Biochemist: How does the starting design, a 94-residue minibinder, sit on preprotein translocase subunit SecB from Flavobacteriales?

Target: MENKAAFSLEKYFFSKVDINLENRKSNDLGISFEPSGVFLSDSSSYELKFIFKADTEGGEIPFVAIECVATFKFENVNDIEEIPTYFYRNSIAIIFPYMRAFISTVTLQANIPPVILPTMNLSSLEKPLRENTTQI

Starting design: QKFRMRYNQEVFKEFNKALAKLDKKYKQKLNEALKEFKDDDGEDAEEELEEMLQRAVDKFERKFDRLFAKFLKKQGYEDDDDLEELEELEEEEQ

In silico complex, binder last:
Amino acid sequence: MENKAAFSLEKYFFSKVDINLENRKSNDLGISFEPSGVFLSDSSSYELKFIFKADTEGGEIPFVAIECVATFKFENVNDIEEIPTYFYRNSIAIIFPYMRAFISTVTLQANIPPVILPTMNLSSLEKPLRENTTQI
Amino acid sequence: QKFRMRYNQEVFKEFNKALAKLDKKYKQKLNEALKEFKDDDGEDAEEELEEMLQRAVDKFERKFDRLFAKFLKKQGYEDDDDLEELEELEEEEQ
């Protein structure tokens, strides 16, 4: 086998947490996820940015917005075109449990009814992530 | 003055400790899956990676849900009190 495009999760953290209860207008919640990434060719690393937002019917400004930044390291990937397609879907799958747990915990600790997400298959975010990936 | 929130350190101490153990187990499973993928020369390597990752994710989410539900119960979000109160009202109306 030629050298495989292996990857590993190096670290992650939640870089932004914004809870603004003024923006909660109803009990009907809408949620969204916004993935993007940056491939760092000098270090063969990838920074995934994964943003969660919750809003309500009657308000369009999120009452919860949370950003996660995760760093992955590659072996045998030196250019953005060499990133295997399975990385995009698998990186999101790896990070989503952390995001889901953080959302529940941080909203509970804000002393409001917690935002509890179901388990979800986010494989549809593979294409948006790939299309929103740039190289430095 | 800005709004500030404090939380009960003792209540969250036990929860945070359990969460740290869960995180450690999940990371171990992630690393195991990625290492096996790196060493796997088979044509099914990608599918096997995705299956291993999905199992690790499912286990983490299942254990977190149990942990979080237990924590909610300690915080007073128990349904039992609500059910008992409702049952009492129904008996009086019968």
């Amino acid at each position: 086998m030629e050298n495989k495009a292996a990857f590993s999760l190096e670290k992650y953290f939640f870089s932004k947490v914004d809870i603004n209860l003024e923006n909660r207008k109803s009990n009907d919640l809408g949620i969204s996820f916004e993935p993007s990434g940056v491939f760092l060719s000098d270090s063969s690393s990838y920074e995934l940015k994964f943003i969660f937002k919750a809003d309500t019917e009657g308000g369009e400004i999120p009452f919860v917005a949370i950003e996660c930044v995760a760093t992955f390291k590659f072996e045998n990937v030196n250019d953005i075109e060499e990133i295997p397609t399975y990385f995009y879907r698998n990186s999101i799958a790896i990070i989503f449990p952390y995001m889901r747990a953080f959302i529940s915990t941080v909203t509970l600790q804000a002393n409001i009814p917690p935002v509890i997400l179901p388990t979800m298959n986010l494989s549809s975010l593979e294409k948006p992530l790939r299309e929103n990936t740039t190289q430095i | 003055q800005k709004f500030r929130m404090r939380y009960n350190q003792e209540v969250f101490k036990e929860f945070n400790k359990a969460l740290a153990k869960l995180d450690k187990k999940y990371k171990q499973k992630l690393n195991e899956a990625l290492k096996e993928f790196k060493d796997d020369d088979g044509e099914d390597a990608e599918e096997e990676l995705e299956e291993m990752l999905q199992r690790a994710v499912d286990k983490f989410e299942r254990k977190f849900d149990r942990l979080f539900a237990k924590f909610l119960k300690k915080q007073g979000y128990e349904d039992d009190d609500d059910l008992e109160e409702l049952e009492e009202l129904e008996e009086e109306e019968q």

Structural biologist: Every binding verdict here comes from a predicted interface score, and the structures too are computed, not measured. Two binder helices lie along a largely helical target surface, covering its I94, P97, Y98, A101 and L108. The end of the first helix and the following loop meet the target's N-terminal stretch, while salt bridges reach target E75, R89 and R100. Each variant is made from, and compared with, the best design so far, called the baseline.

Biochemist: What happens with E50Y/F64M in the binder, that is, E50->Y/F64->M?

Structural biologist: In the second helix, E50 pairs with target R89, and F64 rests on target A101 and S104. Predicted binding is weaker. Tyrosine touches R89 without a salt bridge, and methionine only grazes A101. Either loss could be responsible.

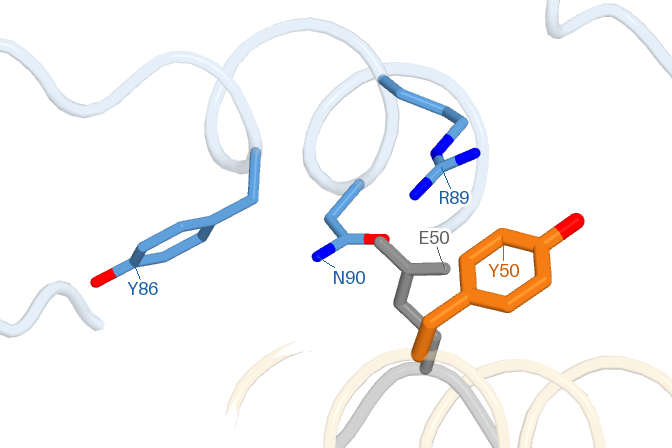
Binder E50->Y is shown near target Y86, R89 and N90, with the old side chain gray, the new one orange and target residues blue. Each close-up shows one of several predicted models, with close polar atoms joined by dashes; the text follows the consensus of the predictions, so the two can differ.

Biochemist: And F37->W/E46->F?

Structural biologist: First-helix F37 contacts target K4 and Y86, hydrogen-bonding to K4 through its backbone; second-helix E46 also meets Y86. Computed binding goes down sharply. Those contacts survive, and tryptophan adds target A5 and A6, so the contacts don't explain the drop. Two bulkier residues may crowd this spot.

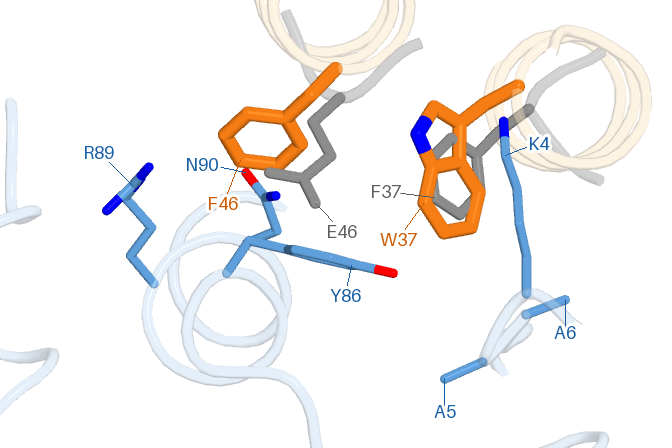
Binder F37->W/E46->F is shown with target K4, A5, A6, Y86, R89 and N90.

Biochemist: What about F12->M/E87->P?

Structural biologist: F12, in the first helix, leans on target Q109, while loop residue E87 has no lasting contact. Predicted binding is improved, and this becomes the baseline. Methionine still meets Q109 and proline stays off the target, leaving the source of the gain unclear.

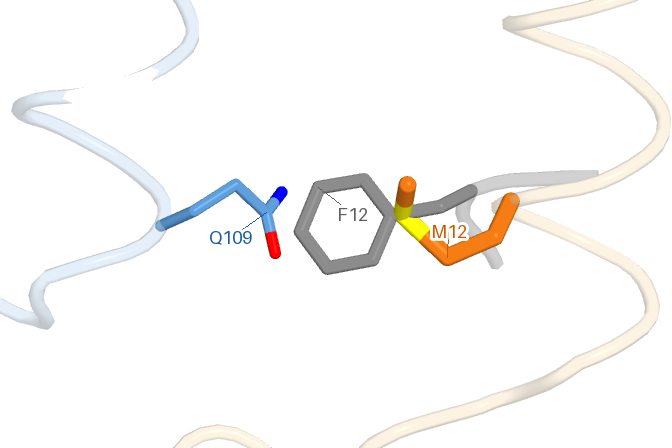
Binder F12->M is shown beside target Q109.

Biochemist: How does A45->R/L72->I compare?

Structural biologist: Both lie in the second helix, where A45 brushes target K4 and L72 sits against target L108. Predicted binding is essentially unchanged, so the baseline stays. Isoleucine preserves the hydrophobic contact. Arginine brings a like charge near K4, with no evident net cost to the pair.

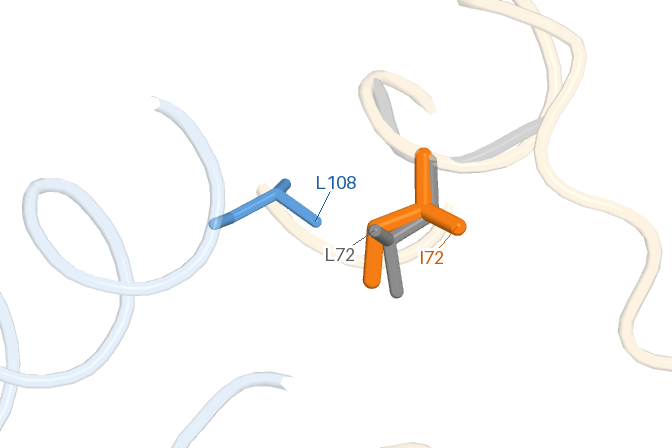
Binder L72->I appears beside target L108.

Biochemist: What does Y26->M/F71->Y do?

Structural biologist: First-helix Y26 hydrogen-bonds to the backbone of target I94 and lies against target Y98; second-helix F71 touches target L108. The variant is inferior by the score. Methionine keeps the Y98 contact but loses the hydrogen bond. That loss may dominate, even though Y71 retains L108 and adds a hydrogen bond to target Q109.

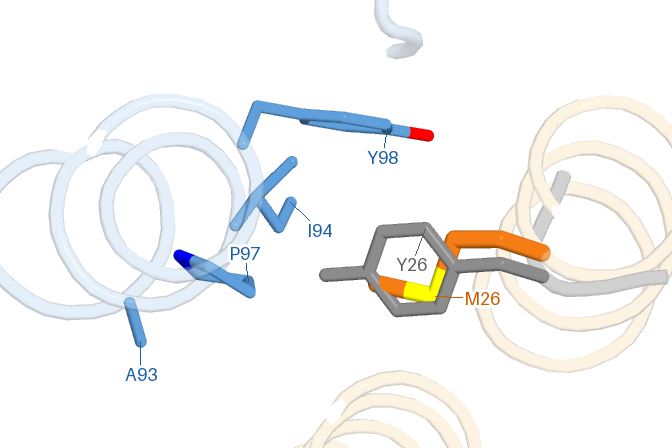
Binder Y26->M is drawn with target A93, I94, P97 and Y98.

Biochemist: And Y26->W/E61->R?

Structural biologist: This replaces the same tyrosine along with second-helix E61, which contacts target T119. Predicted binding is much weaker. Tryptophan touches target I94, P97 and Y98 and hydrogen-bonds to Y98, but the backbone bond is gone. R61 lies against target R100, so charge repulsion may contribute too.

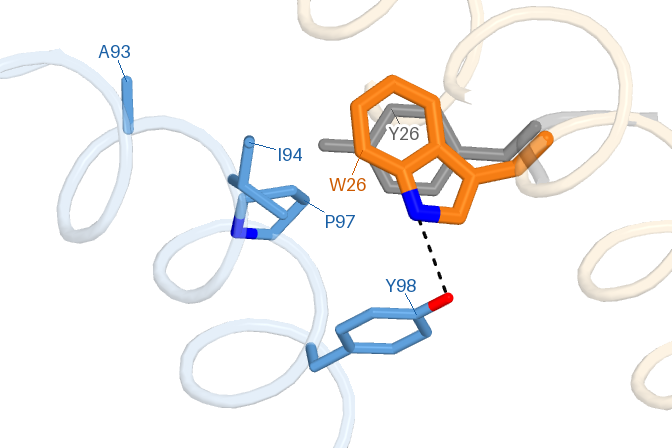
Binder Y26->W is drawn with target A93, I94, P97 and Y98.

Biochemist: How does D41->I/L53->H fare?

Structural biologist: Loop residue D41 grazes target K4, and second-helix L53 rests on target N90 and I94. Computed binding goes down. Isoleucine makes no lasting contact. Histidine keeps both neighbors, reaches target F7 and hydrogen-bonds to N90, but the binder shifts, and its L34, F37 and K38 each lose a contact. A polar ring may suit this partly hydrophobic patch less than leucine does.

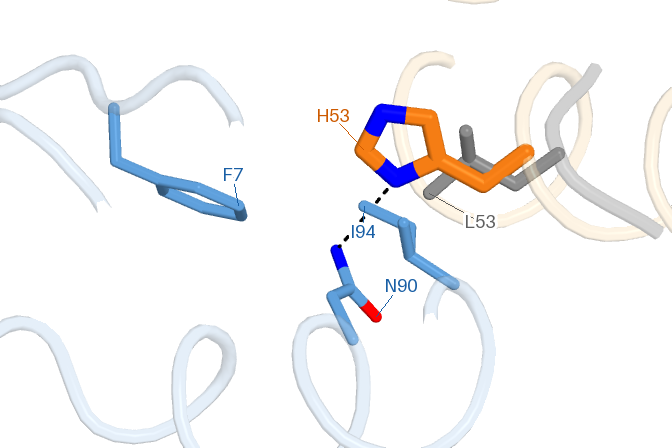
Binder L53->H appears among target F7, N90 and I94.

Biochemist: What about F3->E/E61->Q?

Structural biologist: In the baseline, loop residue F3 touches target N111, and E61 meets target T119. Predicted binding is about the same, and neither mutation is kept. E3 has no stable partner, while glutamine holds T119 and adds target P97. The charge at binder position 61 seems dispensable here.

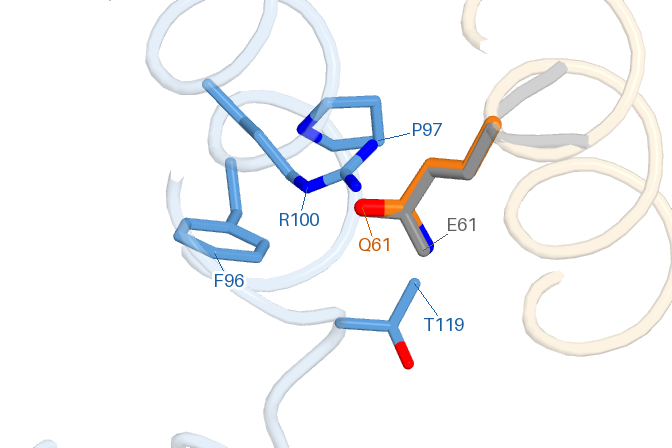
Binder E61->Q is shown with target F96, P97, R100 and T119.

Biochemist: And Y7->H/E88->G?

Structural biologist: Both are binder loop residues: Y7 just brushes target Q109, and E88 has no consistent contact. This variant is superior by the score and becomes the baseline. Neither new residue engages the target steadily, so direct contacts offer no explanation.

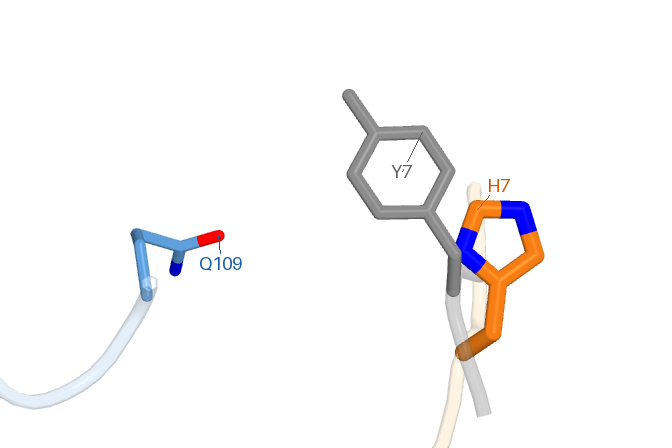
Binder Y7->H is shown with target Q109.

Biochemist: What comes of E46->D/E61->P?

Structural biologist: E46 touches target Y86. In this baseline, E61 meets target P97 and T119 and forms a salt bridge with target R100. Predicted binding is reduced. Aspartate keeps Y86, and proline touches R100 and T119 without the bridge, while binder M12 loses target Q109. Since glutamine seems tolerated at 61, proline's disruption of the helix is a plausible cause.

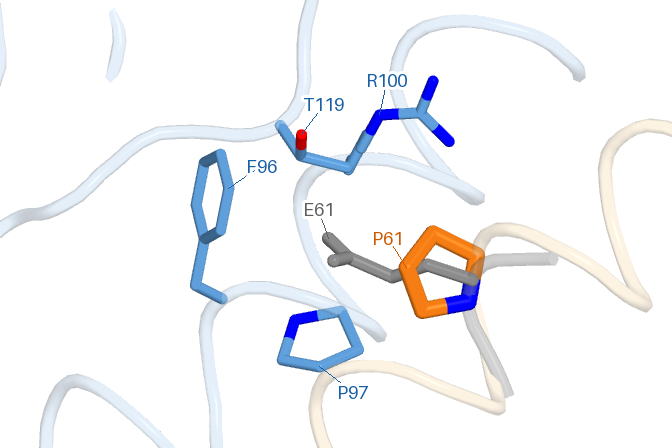
Binder E61->P is shown with target F96, P97, R100 and T119.

Biochemist: How about M12->Y/L30->E?

Structural biologist: Along the first helix, M12 meets target Q109 and L30 covers target I94. Computed binding goes down steeply. Tyrosine still reaches Q109, but glutamate lies against hydrophobic target L9 and I94. The binder moves, and its D23 loses target Y98. Placing a charge on that nonpolar surface is the likelier problem.

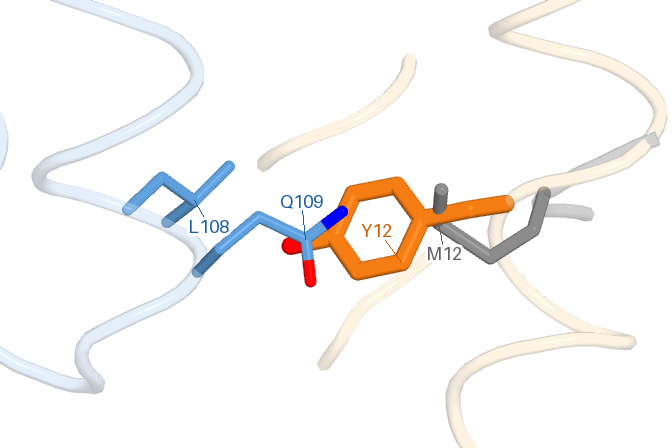
Binder M12->Y appears with target L108 and Q109.

Biochemist: And F71->S/L86->F?

Structural biologist: F71 contacts target L108, while binder L86, in a loop, has no regular partner. Predicted binding is weaker. Serine scarcely reaches L108, the new phenylalanine only skims target I116, and binder M12 loses target Q109. Reduced hydrophobic cover over L108 probably matters.

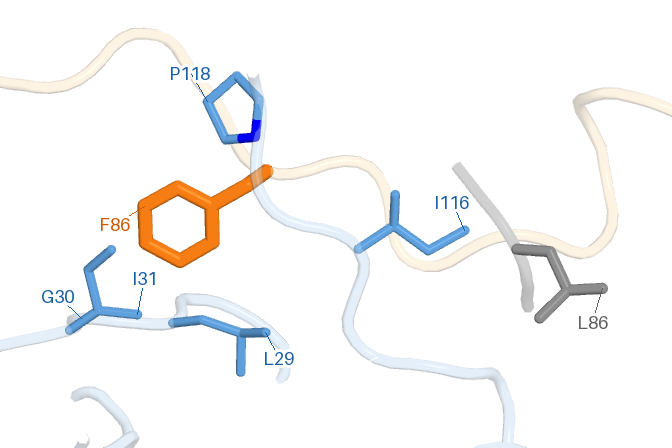
Binder L86->F is drawn with target L29, G30, I31, I116 and P118, with the old binder overlaid on the new pose.

Biochemist: What does M12->N/K38->L give?

Structural biologist: M12 rests on target Q109, and first-helix K38 touches target A6 and pairs with target E75. By the score, the variant is inferior. Asparagine hardly meets Q109, and leucine keeps A6 but cannot form the salt bridge. Binder L49 also loses target F7. Either mutation could account for the decline.

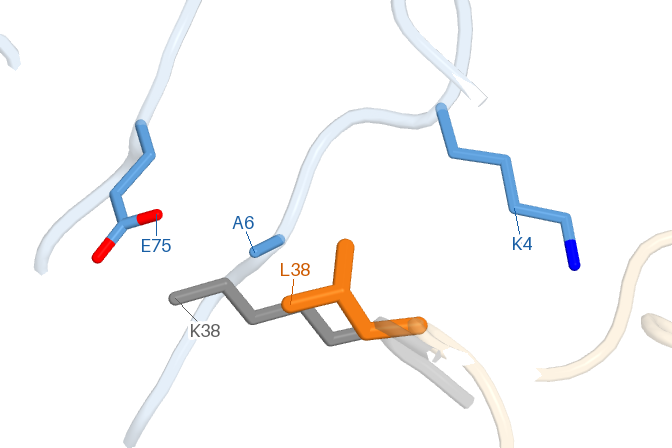
Binder K38->L is shown near target K4, A6 and E75.

Biochemist: What about F3->W/F68->V?

Structural biologist: F3 has no lasting contact in this baseline, whereas second-helix F68 spans target S104, L108, P114 and I116. Predicted binding is greatly reduced. The binder cannot be placed reliably, so its new contacts are unknown. Valine is probably too small for that patch and favors helices less, though tryptophan's part cannot be separated.

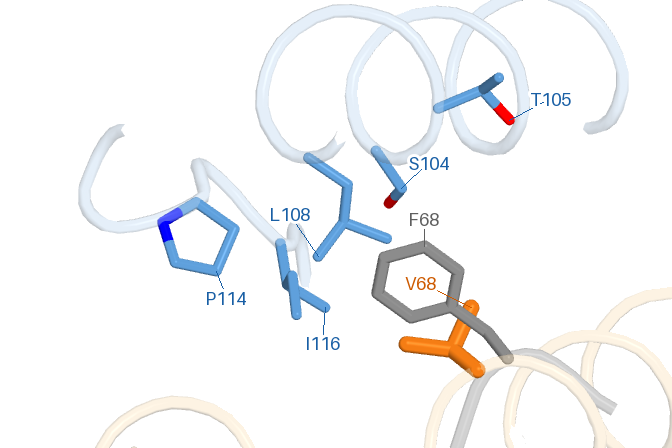
Binder F68->V is drawn with target S104, T105, L108, P114 and I116.

Biochemist: And F3->L/Y26->V?

Structural biologist: F3 again starts without a steady partner, and Y26 holds target Y98 and the backbone of target I94. Predicted binding is far weaker. Leucine stays unengaged, while valine loses the hydrogen bond and nearly all contact with Y98. Methionine, tryptophan and valine at 26 all forfeit that backbone bond, which suggests it matters, although each comes with a second mutation.

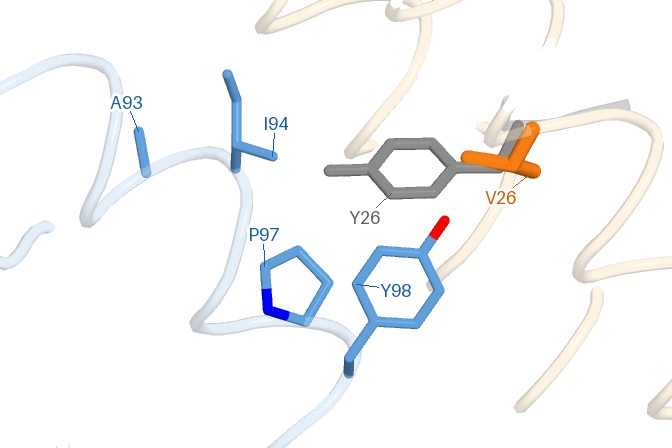
Binder Y26->V is drawn with target A93, I94, P97 and Y98.

Biochemist: How does D23->E/L34->F do?

Structural biologist: In the first helix, D23 touches and hydrogen-bonds to target Y98, and L34 meets target F7. Computed binding goes up, making this the baseline. Glutamate touches Y98 without the hydrogen bond, while phenylalanine spreads across target F7, S8, L9 and I94. The binder resettles, bringing its F3, Y26 and F37 against target P113, P97 and A6, respectively. The larger ring plausibly fills space between the target's strand and helix, but neither mutation appears alone.

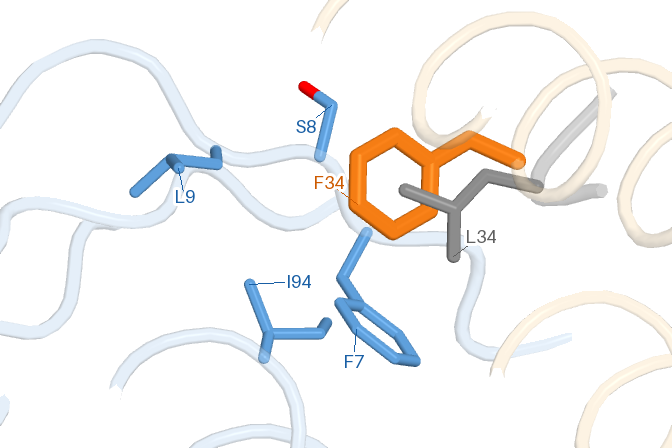
Binder L34->F appears with target F7, S8, L9 and I94.

Biochemist: And K70->R/L89->S?

Structural biologist: Neither second-helix K70 nor loop residue L89 contacts the target consistently. Predicted binding is about level, so the baseline stands. The replacements also stay clear, although the binder shifts, its F3 losing target P113 and its M5 losing target L108.

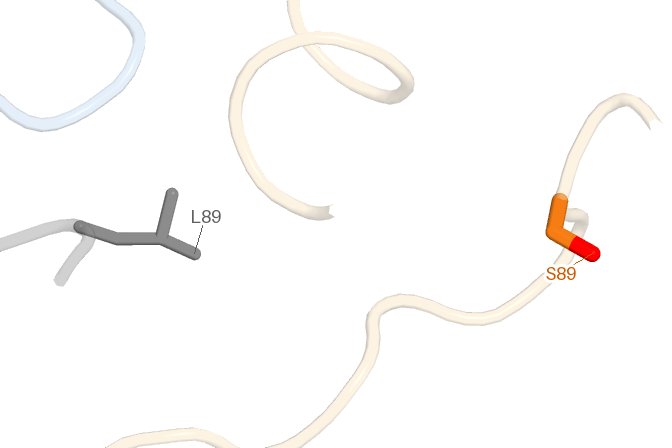
Binder L89->S is shown with the old binder overlaid on the new pose and no target residue close enough to draw.

Biochemist: Which design is best overall?

Structural biologist: The one carrying Y7->H/F12->M/D23->E/L34->F/E87->P/E88->G. Its predicted binding is far stronger than the starting design's, and its interface is modelled with confidence.

Final design: QKFRMRHNQEVMKEFNKALAKLEKKYKQKLNEAFKEFKDDDGEDAEEELEEMLQRAVDKFERKFDRLFAKFLKKQGYEDDDDLEELPGLEEEEQ

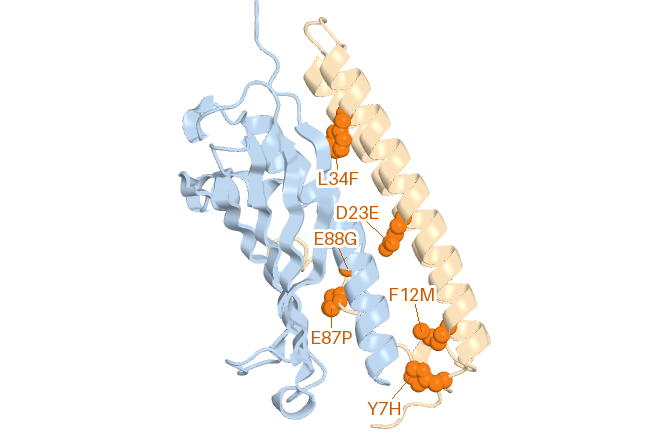
The final complex shows the target in pale blue and the binder in pale orange, with side chains that differ from the start as orange spheres.

Biochemist: So what does this target want from a binder?

Structural biologist: The predictions favor a hydrophobic face across both helices, though paired mutations make each residue's role an inference. On the first helix, that means tyrosine at 26 to hydrogen-bond to the backbone of target I94, leucine at 30, and phenylalanine at 34 against target F7, L9 and I94. On the second, it means leucine at 53 and large nonpolar side chains at 64, 68 and 71, covering the target from A101 through L108 to I116. Around that face, they favor keeping binder K38 opposite target E75 and binder E50 opposite target R89.

Glutamine at 61 and isoleucine at 72 appear tolerated. The predictions disfavor replacing Y26, shrinking F68 or F71, putting charged or polar groups at 30 or 53, adding proline within the second helix, and enlarging 37 and 46 together.